# Minibinder replacements against a Streptomyces CAP domain protein

The starting design was a helical minibinder of 73 residues, modelled against a CAP domain-containing protein from Streptomyces tubercidicus. Every structure and outcome here came from prediction, and no affinity was measured.

Target sequence: MNKACVEHGCAPLHRDPRLDKAARLHSQDMAAHSHYSHTSTNGKGPKERMEAQGYDDASGENVDAWPTTPQGAFDAWMHSSGHRAQILACRSKGTGIGVALGGKHRAYWTQDFGYK

Starting binder: MDFTPLTDEEIEKMSEKELRRYASEILTEIMGGPDPRAGSEAYAELKKYLRNPSIDSLRDFAFALLEIYKAAQ

Here is the predicted structure of the unmutated complex.
Amino acid sequence: MNKACVEHGCAPLHRDPRLDKAARLHSQDMAAHSHYSHTSTNGKGPKERMEAQGYDDASGENVDAWPTTPQGAFDAWMHSSGHRAQILACRSKGTGIGVALGGKHRAYWTQDFGYK
Amino acid sequence: MDFTPLTDEEIEKMSEKELRRYASEILTEIMGGPDPRAGSEAYAELKKYLRNPSIDSLRDFAFALLEIYKAAQ
Repeated sequence: MNKACVEHGCAPLHRDPRLDKAARLHSQDMAAHSHYSHTSTNGKGPKERMEAQGYDDASGENVDAWPTTPQGAFDAWMHSSGHRAQILACRSKGTGIGVALGGKHRAYWTQDFGYK
Repeated sequence: MDFTPLTDEEIEKMSEKELRRYASEILTEIMGGPDPRAGSEAYAELKKYLRNPSIDSLRDFAFALLEIYKAAQ
């Protein structure tokens, strides 16, 4: 992620533990309930999940589930590619990630982004 | 956050649900870490497991991830 940001003239992202926890918990919720969505099974969205971890400046979120595609959030993160992933990374300063195994898709990913 | 590697004996005793949780934790630490080669290796191992999932392949995956994690420290 940070290499692609620098190559496009954007500031590099830093990993934020609050965003990591929000992303990990959402991936766990998706895997536990086979529920692939930006909206958690308790009805909360990305902003609320990040706020629950003490992060109040959410800028966006990407989610993915297996099988992944080259245009998917996971592949974009691993290969520093994908137009949406580049837009989110360039407008953000912080990021966090989480993955959970299980559920119907066998694996679920979340990457959260924030302006701080 | 706090990821604590377990012993081989502890991993061998895990249920499938416990292995999925443990492997997810290691994978998250590798992919969020500073080493892109560790991330690429972990992804290759993940695909190998996901193509033929079983408790045995999940346990093999967890061991492979732990080795990748240790090497990236």

Binder helix 2 lay along a target strand, where Ser24 and Thr28 hydrogen-bonded to the backbone of target Leu101 and Val99. Binder Leu27 rested against Val99, and Arg20 and Phe61 against Leu101. Binder Met31 reached a largely aromatic patch of target Phe74, Trp77, Met78 and Trp109, which Tyr43 approached from helix 3. Binder Leu50 and Pro53 met the target loop around Arg106.

Each mutant was built from and compared with the reference, meaning the best design so far. Its replacements were carried forward only if it became the new reference.

## Helices 2 and 3 and their flanks

The mutant with Met31→Lys and Leu46→Phe was predicted to bind far worse, and could not be placed reliably on the target. Binder Met31 had nestled in the target's aromatic patch, where a charged lysine would probably be costly to bury. Leu46 in helix 3 had only grazed target Leu101, but its replacement may have contributed too.

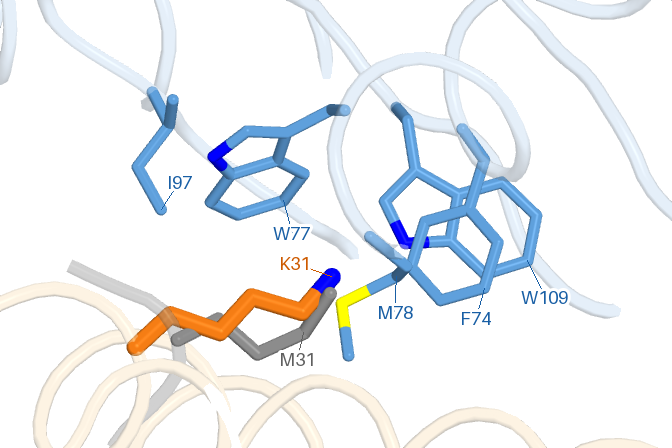
Met31→Lys overlaid on the reference pose near target Phe74, Trp77, Met78 and Trp109, with the old side chain gray, the new one orange and target residues blue. These views use one predicted model apiece and draw its polar contacts as dashes; the description keeps to bonds found in a majority of the models.

Ser24→Tyr, Gly33→Trp and Leu50→Trp together came out far behind in the prediction, leaving the binder's position uncertain. Ser24 had bonded to the target backbone, Gly33 had sat in a loop near target Arg15, and Leu50 had fitted against target Trp66, Arg106 and Ala107. Three bulky rings may have overfilled these spaces.

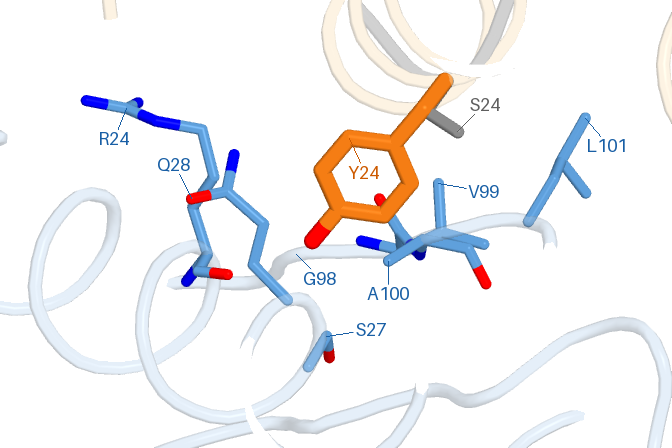
Ser24→Tyr overlaid on the reference pose beside target Val99, Ala100 and Leu101.

With Met1→Gln and Gly39→Arg, predicted binding was improved, and this mutant became the reference. Binder Gly39 in helix 3 had scarcely reached target Met78, whereas arginine lay against it, plausibly using the nonpolar stem of its side chain. Gln1 brushed target Asp20 and Arg24, where methionine had made no lasting contact. Either replacement could have helped.

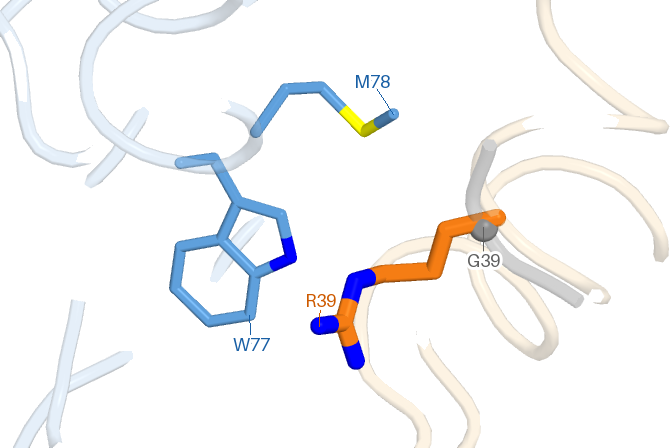
Gly39→Arg beside target Trp77 and Met78.

Computed binding went down sharply with Ser24→Asn and Tyr43→Phe. Binder Asn24 kept the backbone hydrogen bond to target Leu101 and added contact with Ala100. Phe43, lacking a hydroxyl, lost the bond to target Thr68 but touched Trp66 as well as Phe74. Binder Arg39 also left target Met78, and Leu50 left Ala107, suggesting a poorer fit along helix 3.

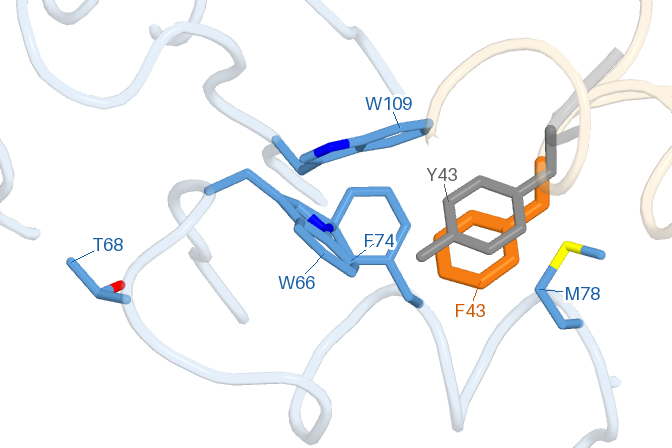
Tyr43→Phe among target Trp66, Thr68, Phe74, Met78 and Trp109.

The pair Tyr43→Val and Pro53→Tyr was computed to be strongly unfavorable, and no dependable complex emerged. Valine was probably too short to reach target Phe74 as the tyrosine ring had. Removing binder Pro53 may also have loosened the loop that rested on target Arg106.

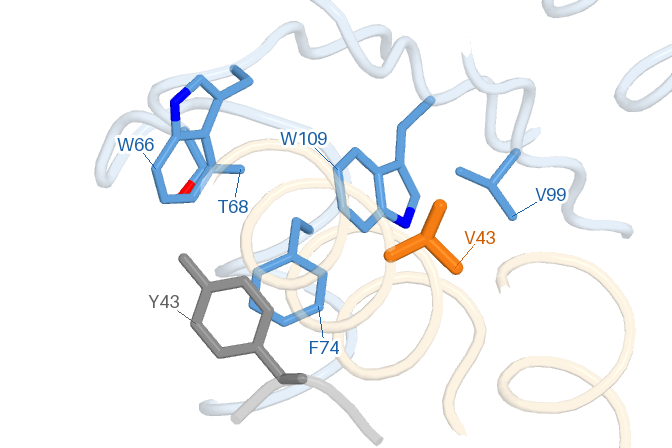
Tyr43→Val overlaid on the reference pose near target Trp66, Thr68 and Phe74.

Predicted binding was reduced by Arg20→Tyr with Arg51→Lys. Binder Tyr20 lay against target Leu101 as arginine had, while Lys51 in helix 3 lost a faint contact with target Arg106. Binder Tyr43 even gained a hydrogen bond to target Asp75, so the contacts did not readily explain the decline.

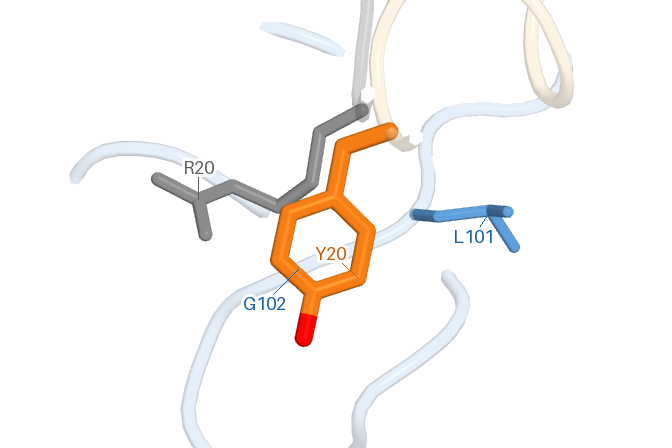
Arg20→Tyr next to target Leu101 and Gly102.

A mutant carrying Gln1→Phe and Leu46→Arg was predicted to bind much worse and had no well-defined placement. Both binder positions had made only marginal contacts, Gln1 with target Asp20 and Arg24, and Leu46 with target Leu101. Arginine may have put a charge where helix 3 needed a nonpolar residue, although its effect was not isolated.

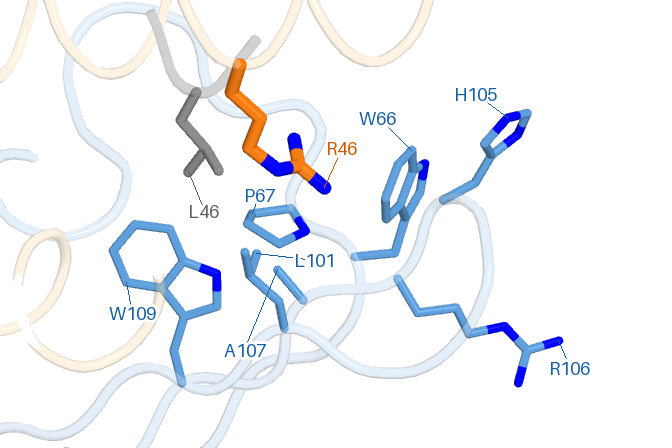
Leu46→Arg with target Trp66, Leu101, Arg106 and Trp109.

## The target strand and neighboring loops

Ser24→Arg, Leu50→Gly and Pro53→Gln came out well behind in the prediction, by a large margin and without a trustworthy pose. Glycine removed the binder side chain that had met target Trp66, Arg106 and Ala107, and it tends to weaken helices. Gln53 gave up the proline ring beside target Arg106, while binder Arg24 may have crowded the strand.

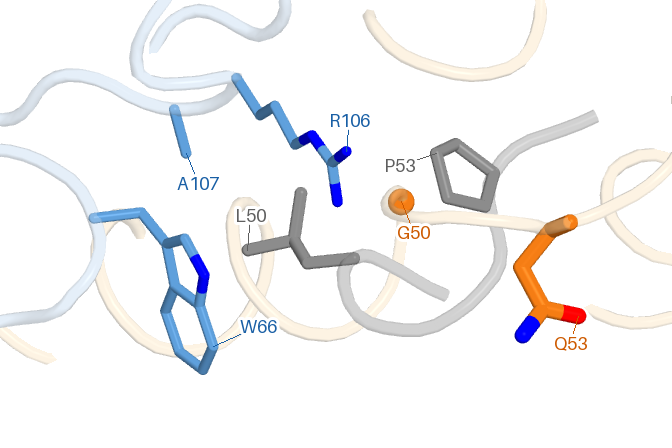
Leu50→Gly and Pro53→Gln overlaid on the reference pose beside target Trp66, Arg106 and Ala107.

The combination Ser24→Trp, Gly32→Tyr and Gly33→Glu was computed to be highly unfavorable. Binder Trp24 lay against target Ala100 and Leu101 without serine's hydrogen bond. Tyr32 traded glycine's backbone bond with target Arg15 for side-chain contact there and bonds to Asp20 and the Ile97 backbone, while Glu33 found no partner.

The binder shifted, gaining a salt bridge from Glu29 to target Arg15 but losing its links to the Val99 backbone and Thr68, and the Arg39 contact with Met78. The large rings seemed to have made new contacts at the expense of the original seating.

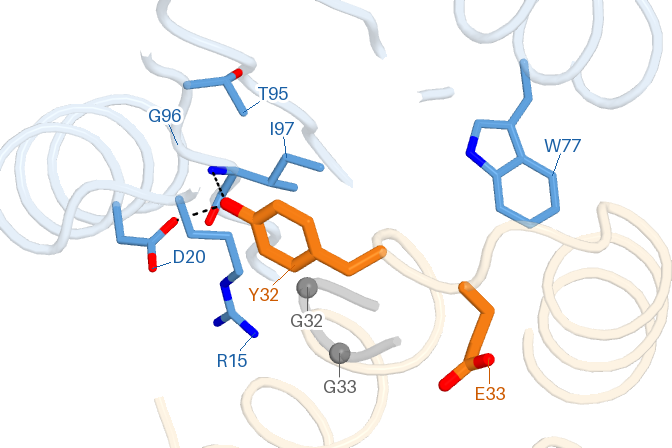
Gly32→Tyr and Gly33→Glu near target Arg15, Asp20 and Ile97.

Ser24→Ala with Glu25→Asp was predicted to bind better and became the reference. Binder Ala24 gave up the bond to target Leu101 and sat lightly against the strand. Asp25 formed a salt bridge with target Arg24, which glutamate had not steadily engaged. Binder Thr28 and Tyr43 also lost their hydrogen bonds to target Val99 and Thr68, so those bonds appeared dispensable. The gain could have come from the charge pair, the small helix-favoring alanine, or both.

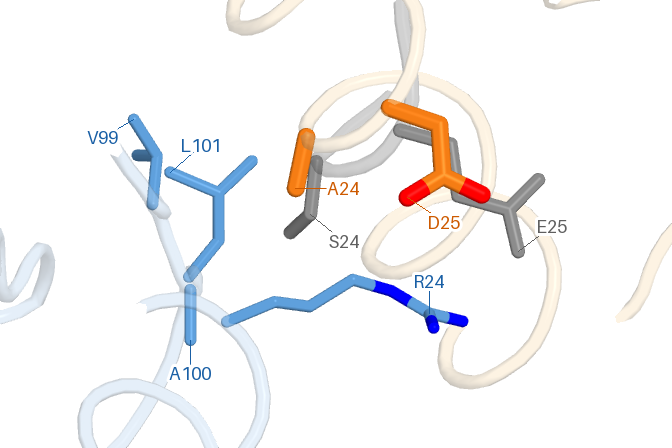
Ser24→Ala and Glu25→Asp facing target Arg24, Val99, Ala100 and Leu101.

## The aromatic patch and adjoining strand

Computed binding went down steeply for Met31→Leu, Tyr43→Asn and Arg51→Pro, and the pose became unreliable. Binder Met31 had contacted target Phe74, Trp77 and Trp109, and branched leucine might have fitted them less well. Asn43 removed the ring beside Phe74, and proline at 51, which had been near target Arg106, could have distorted helix 3.

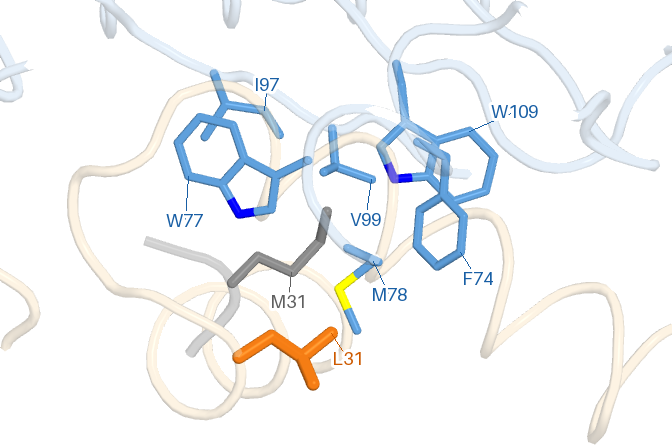
Met31→Leu overlaid on the reference pose among target Phe74, Trp77, Met78 and Trp109.

Thr28→Val, Tyr43→Trp and Phe61→Leu came out ahead in the prediction, and all three passed into the new reference. Binder Tyr43 had been resting on target Phe74 alone, whereas tryptophan spanned Trp66, Phe74, Met78 and Trp109. Val28 extended threonine's contact with target Ile97 to Gly98 and Val99, while Leu61 in helix 4 largely withdrew from Leu101. Broader nonpolar coverage was a likely explanation, though no single replacement could be credited.

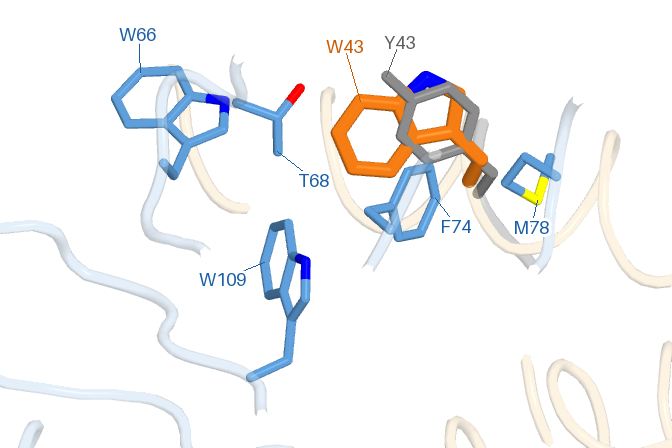
Tyr43→Trp among target Trp66, Thr68, Phe74, Met78 and Trp109.

Predicted binding was reduced with Val28→Gly, Glu29→Asn and Gly32→Met. Binder Gly28 lost most of valine's contact with the strand, and Asn29 made a neutral hydrogen bond to target Arg15 in place of a salt bridge. Met32 pressed more fully against target Arg15 and Ile97 than glycine had, apparently without making up the difference.

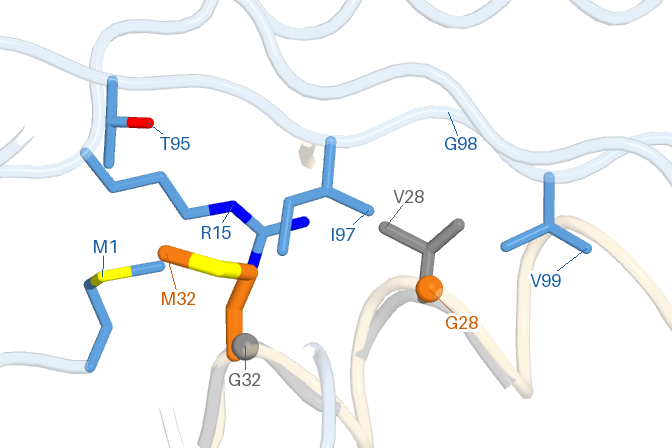
Val28→Gly and Gly32→Met near target Arg15, Ile97, Gly98 and Val99.

The mutant with Arg20→Lys and Met31→Phe was predicted to bind far worse. Binder Lys20 still met target Leu101, but Phe31 touched Phe74 and Trp109 instead of Phe74, Trp77 and Met78. The binder moved, separating Trp43 from target Met78 and Leu50 from Trp66 and its backbone bond with Arg106. A rigid ring may have been unable to follow the patch as flexible methionine did.

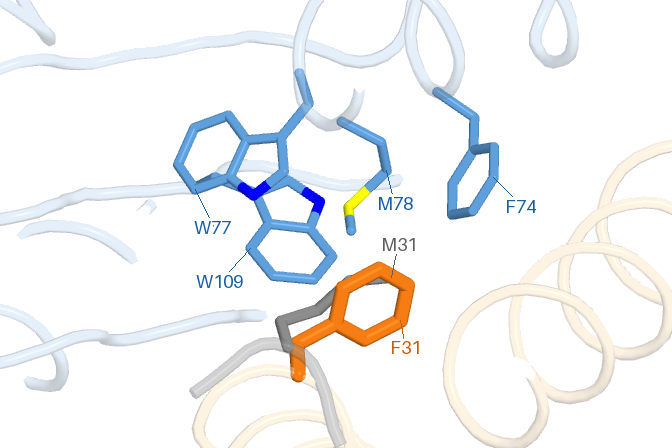
Met31→Phe among target Phe74, Trp77, Met78 and Trp109.

Leu27→Trp, Trp43→Tyr and Leu61→Phe were together computed to be very unfavorable, and the model found no convincing arrangement. Tyr43 and Phe61 restored residues present in earlier, well-seated designs. That cast suspicion on binder Trp27, which may have been too large for leucine's place against target Val99, although giving up the broad Trp43 contact could also have mattered.

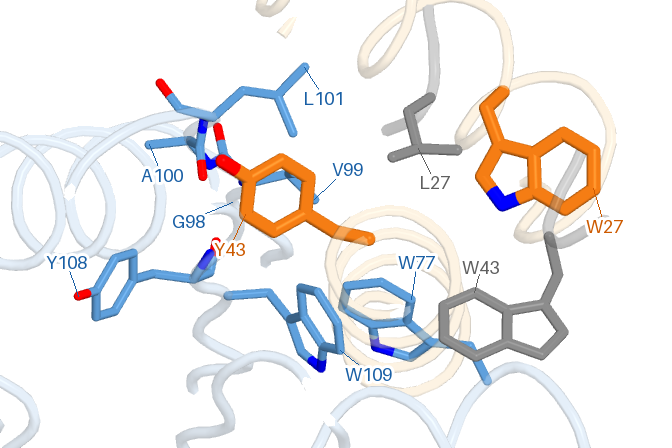
Trp43→Tyr and Leu27→Trp overlaid on the reference pose near target Trp77, Val99, Leu101 and Trp109.

## The rim of the interface

With Glu12→Ala and Arg51→Asn, predicted binding was essentially unchanged, and the reference was retained. Binder position 12 in helix 1 stayed clear of the target, and Asn51 skimmed target Trp66 and Arg106 just as arginine had. Neither side chain seemed to carry much of the interface.

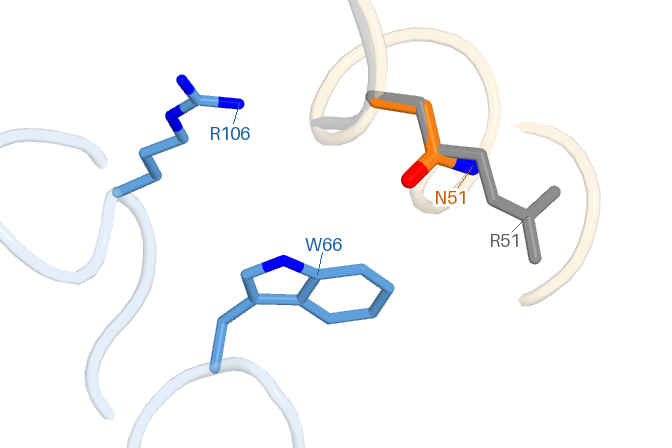
Arg51→Asn beside target Trp66 and Arg106.

Arg20→His with Leu58→Phe came out far behind in the prediction, with the binder's location unresolved. Binder Arg20 had lain along target Leu101, and Leu58 in helix 4 had just reached it. Histidine may have covered that leucine poorly, or phenylalanine may have disturbed the binder's helices, but the contacts could not decide this.

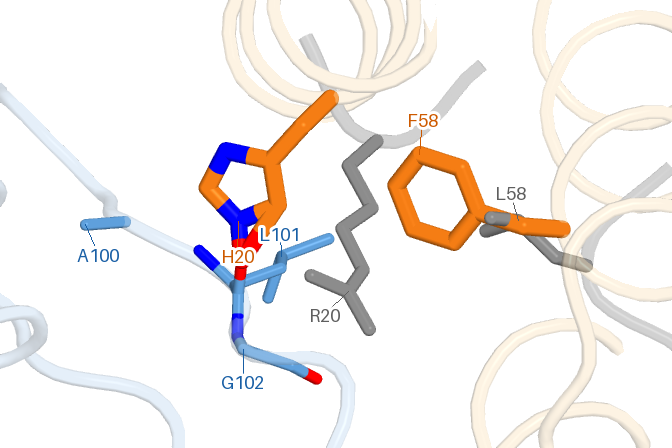
Arg20→His and Leu58→Phe near target Ala100, Leu101 and Gly102.

Computed binding went down greatly with Asp25→Ser and Tyr49→Asn. The replacements removed what were by then only light contacts, from binder Asp25 to target Arg24 and from Tyr49 to Leu101. The binder shifted, ending a like-charge approach of its Arg21 to target Arg24 but pulling Trp43 off Met78 and Leu50 off Trp66. One or both original residues may have steadied the pose indirectly.

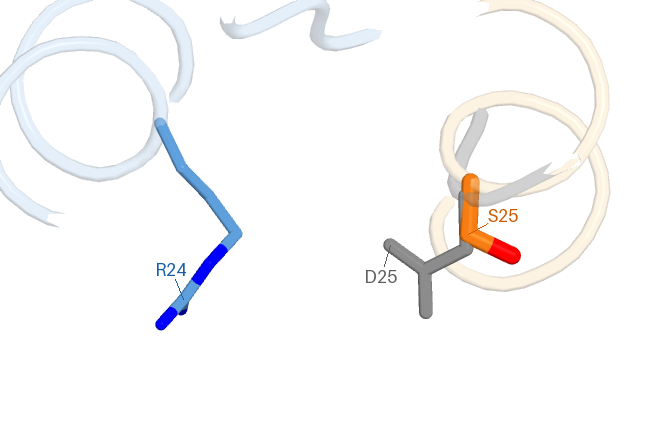
Asp25→Ser beside target Arg24.

## The interface as a whole

The best design overall carried Met1→Gln, Ser24→Ala, Glu25→Asp, Thr28→Val, Gly39→Arg, Tyr43→Trp and Phe61→Leu. It was predicted to bind far better than the starting design, with a confidently modelled interface.

Final binder: QDFTPLTDEEIEKMSEKELRRYAADILVEIMGGPDPRARSEAWAELKKYLRNPSIDSLRDLAFALLEIYKAAQ

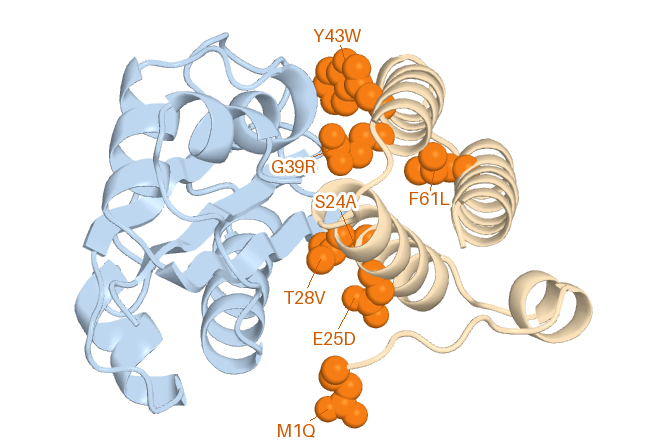
The final complex, with the target pale blue, the binder pale orange and side chains that differ from the start as orange spheres.

The predictions favored close nonpolar coverage of the target, though every mutant combined replacements, so individual preferences remained inferences. On the patch formed by target Trp66, Phe74, Trp77, Met78 and Trp109, they favored a flexible methionine at binder position 31 and a broad tryptophan at 43. Along target Ile97 to Leu101, they favored small Ala24, medium-sized nonpolar Leu27 and Val28, and the long side chain of Arg20.

At the edges, the favored design kept Leu50 and Pro53 against the target's Arg106 loop, with acidic Glu29 paired to target Arg15 and Asp25 near target Arg24. The predictions disfavored mutants with bulky residues at binder positions 24, 27 or 32, small ones at 43, any tested substitute for Met31 or Leu50, or changes to lightly contacting Leu46, Tyr49 and Leu58. Extra contacts were not favored when they came with a shift in the binder's seating.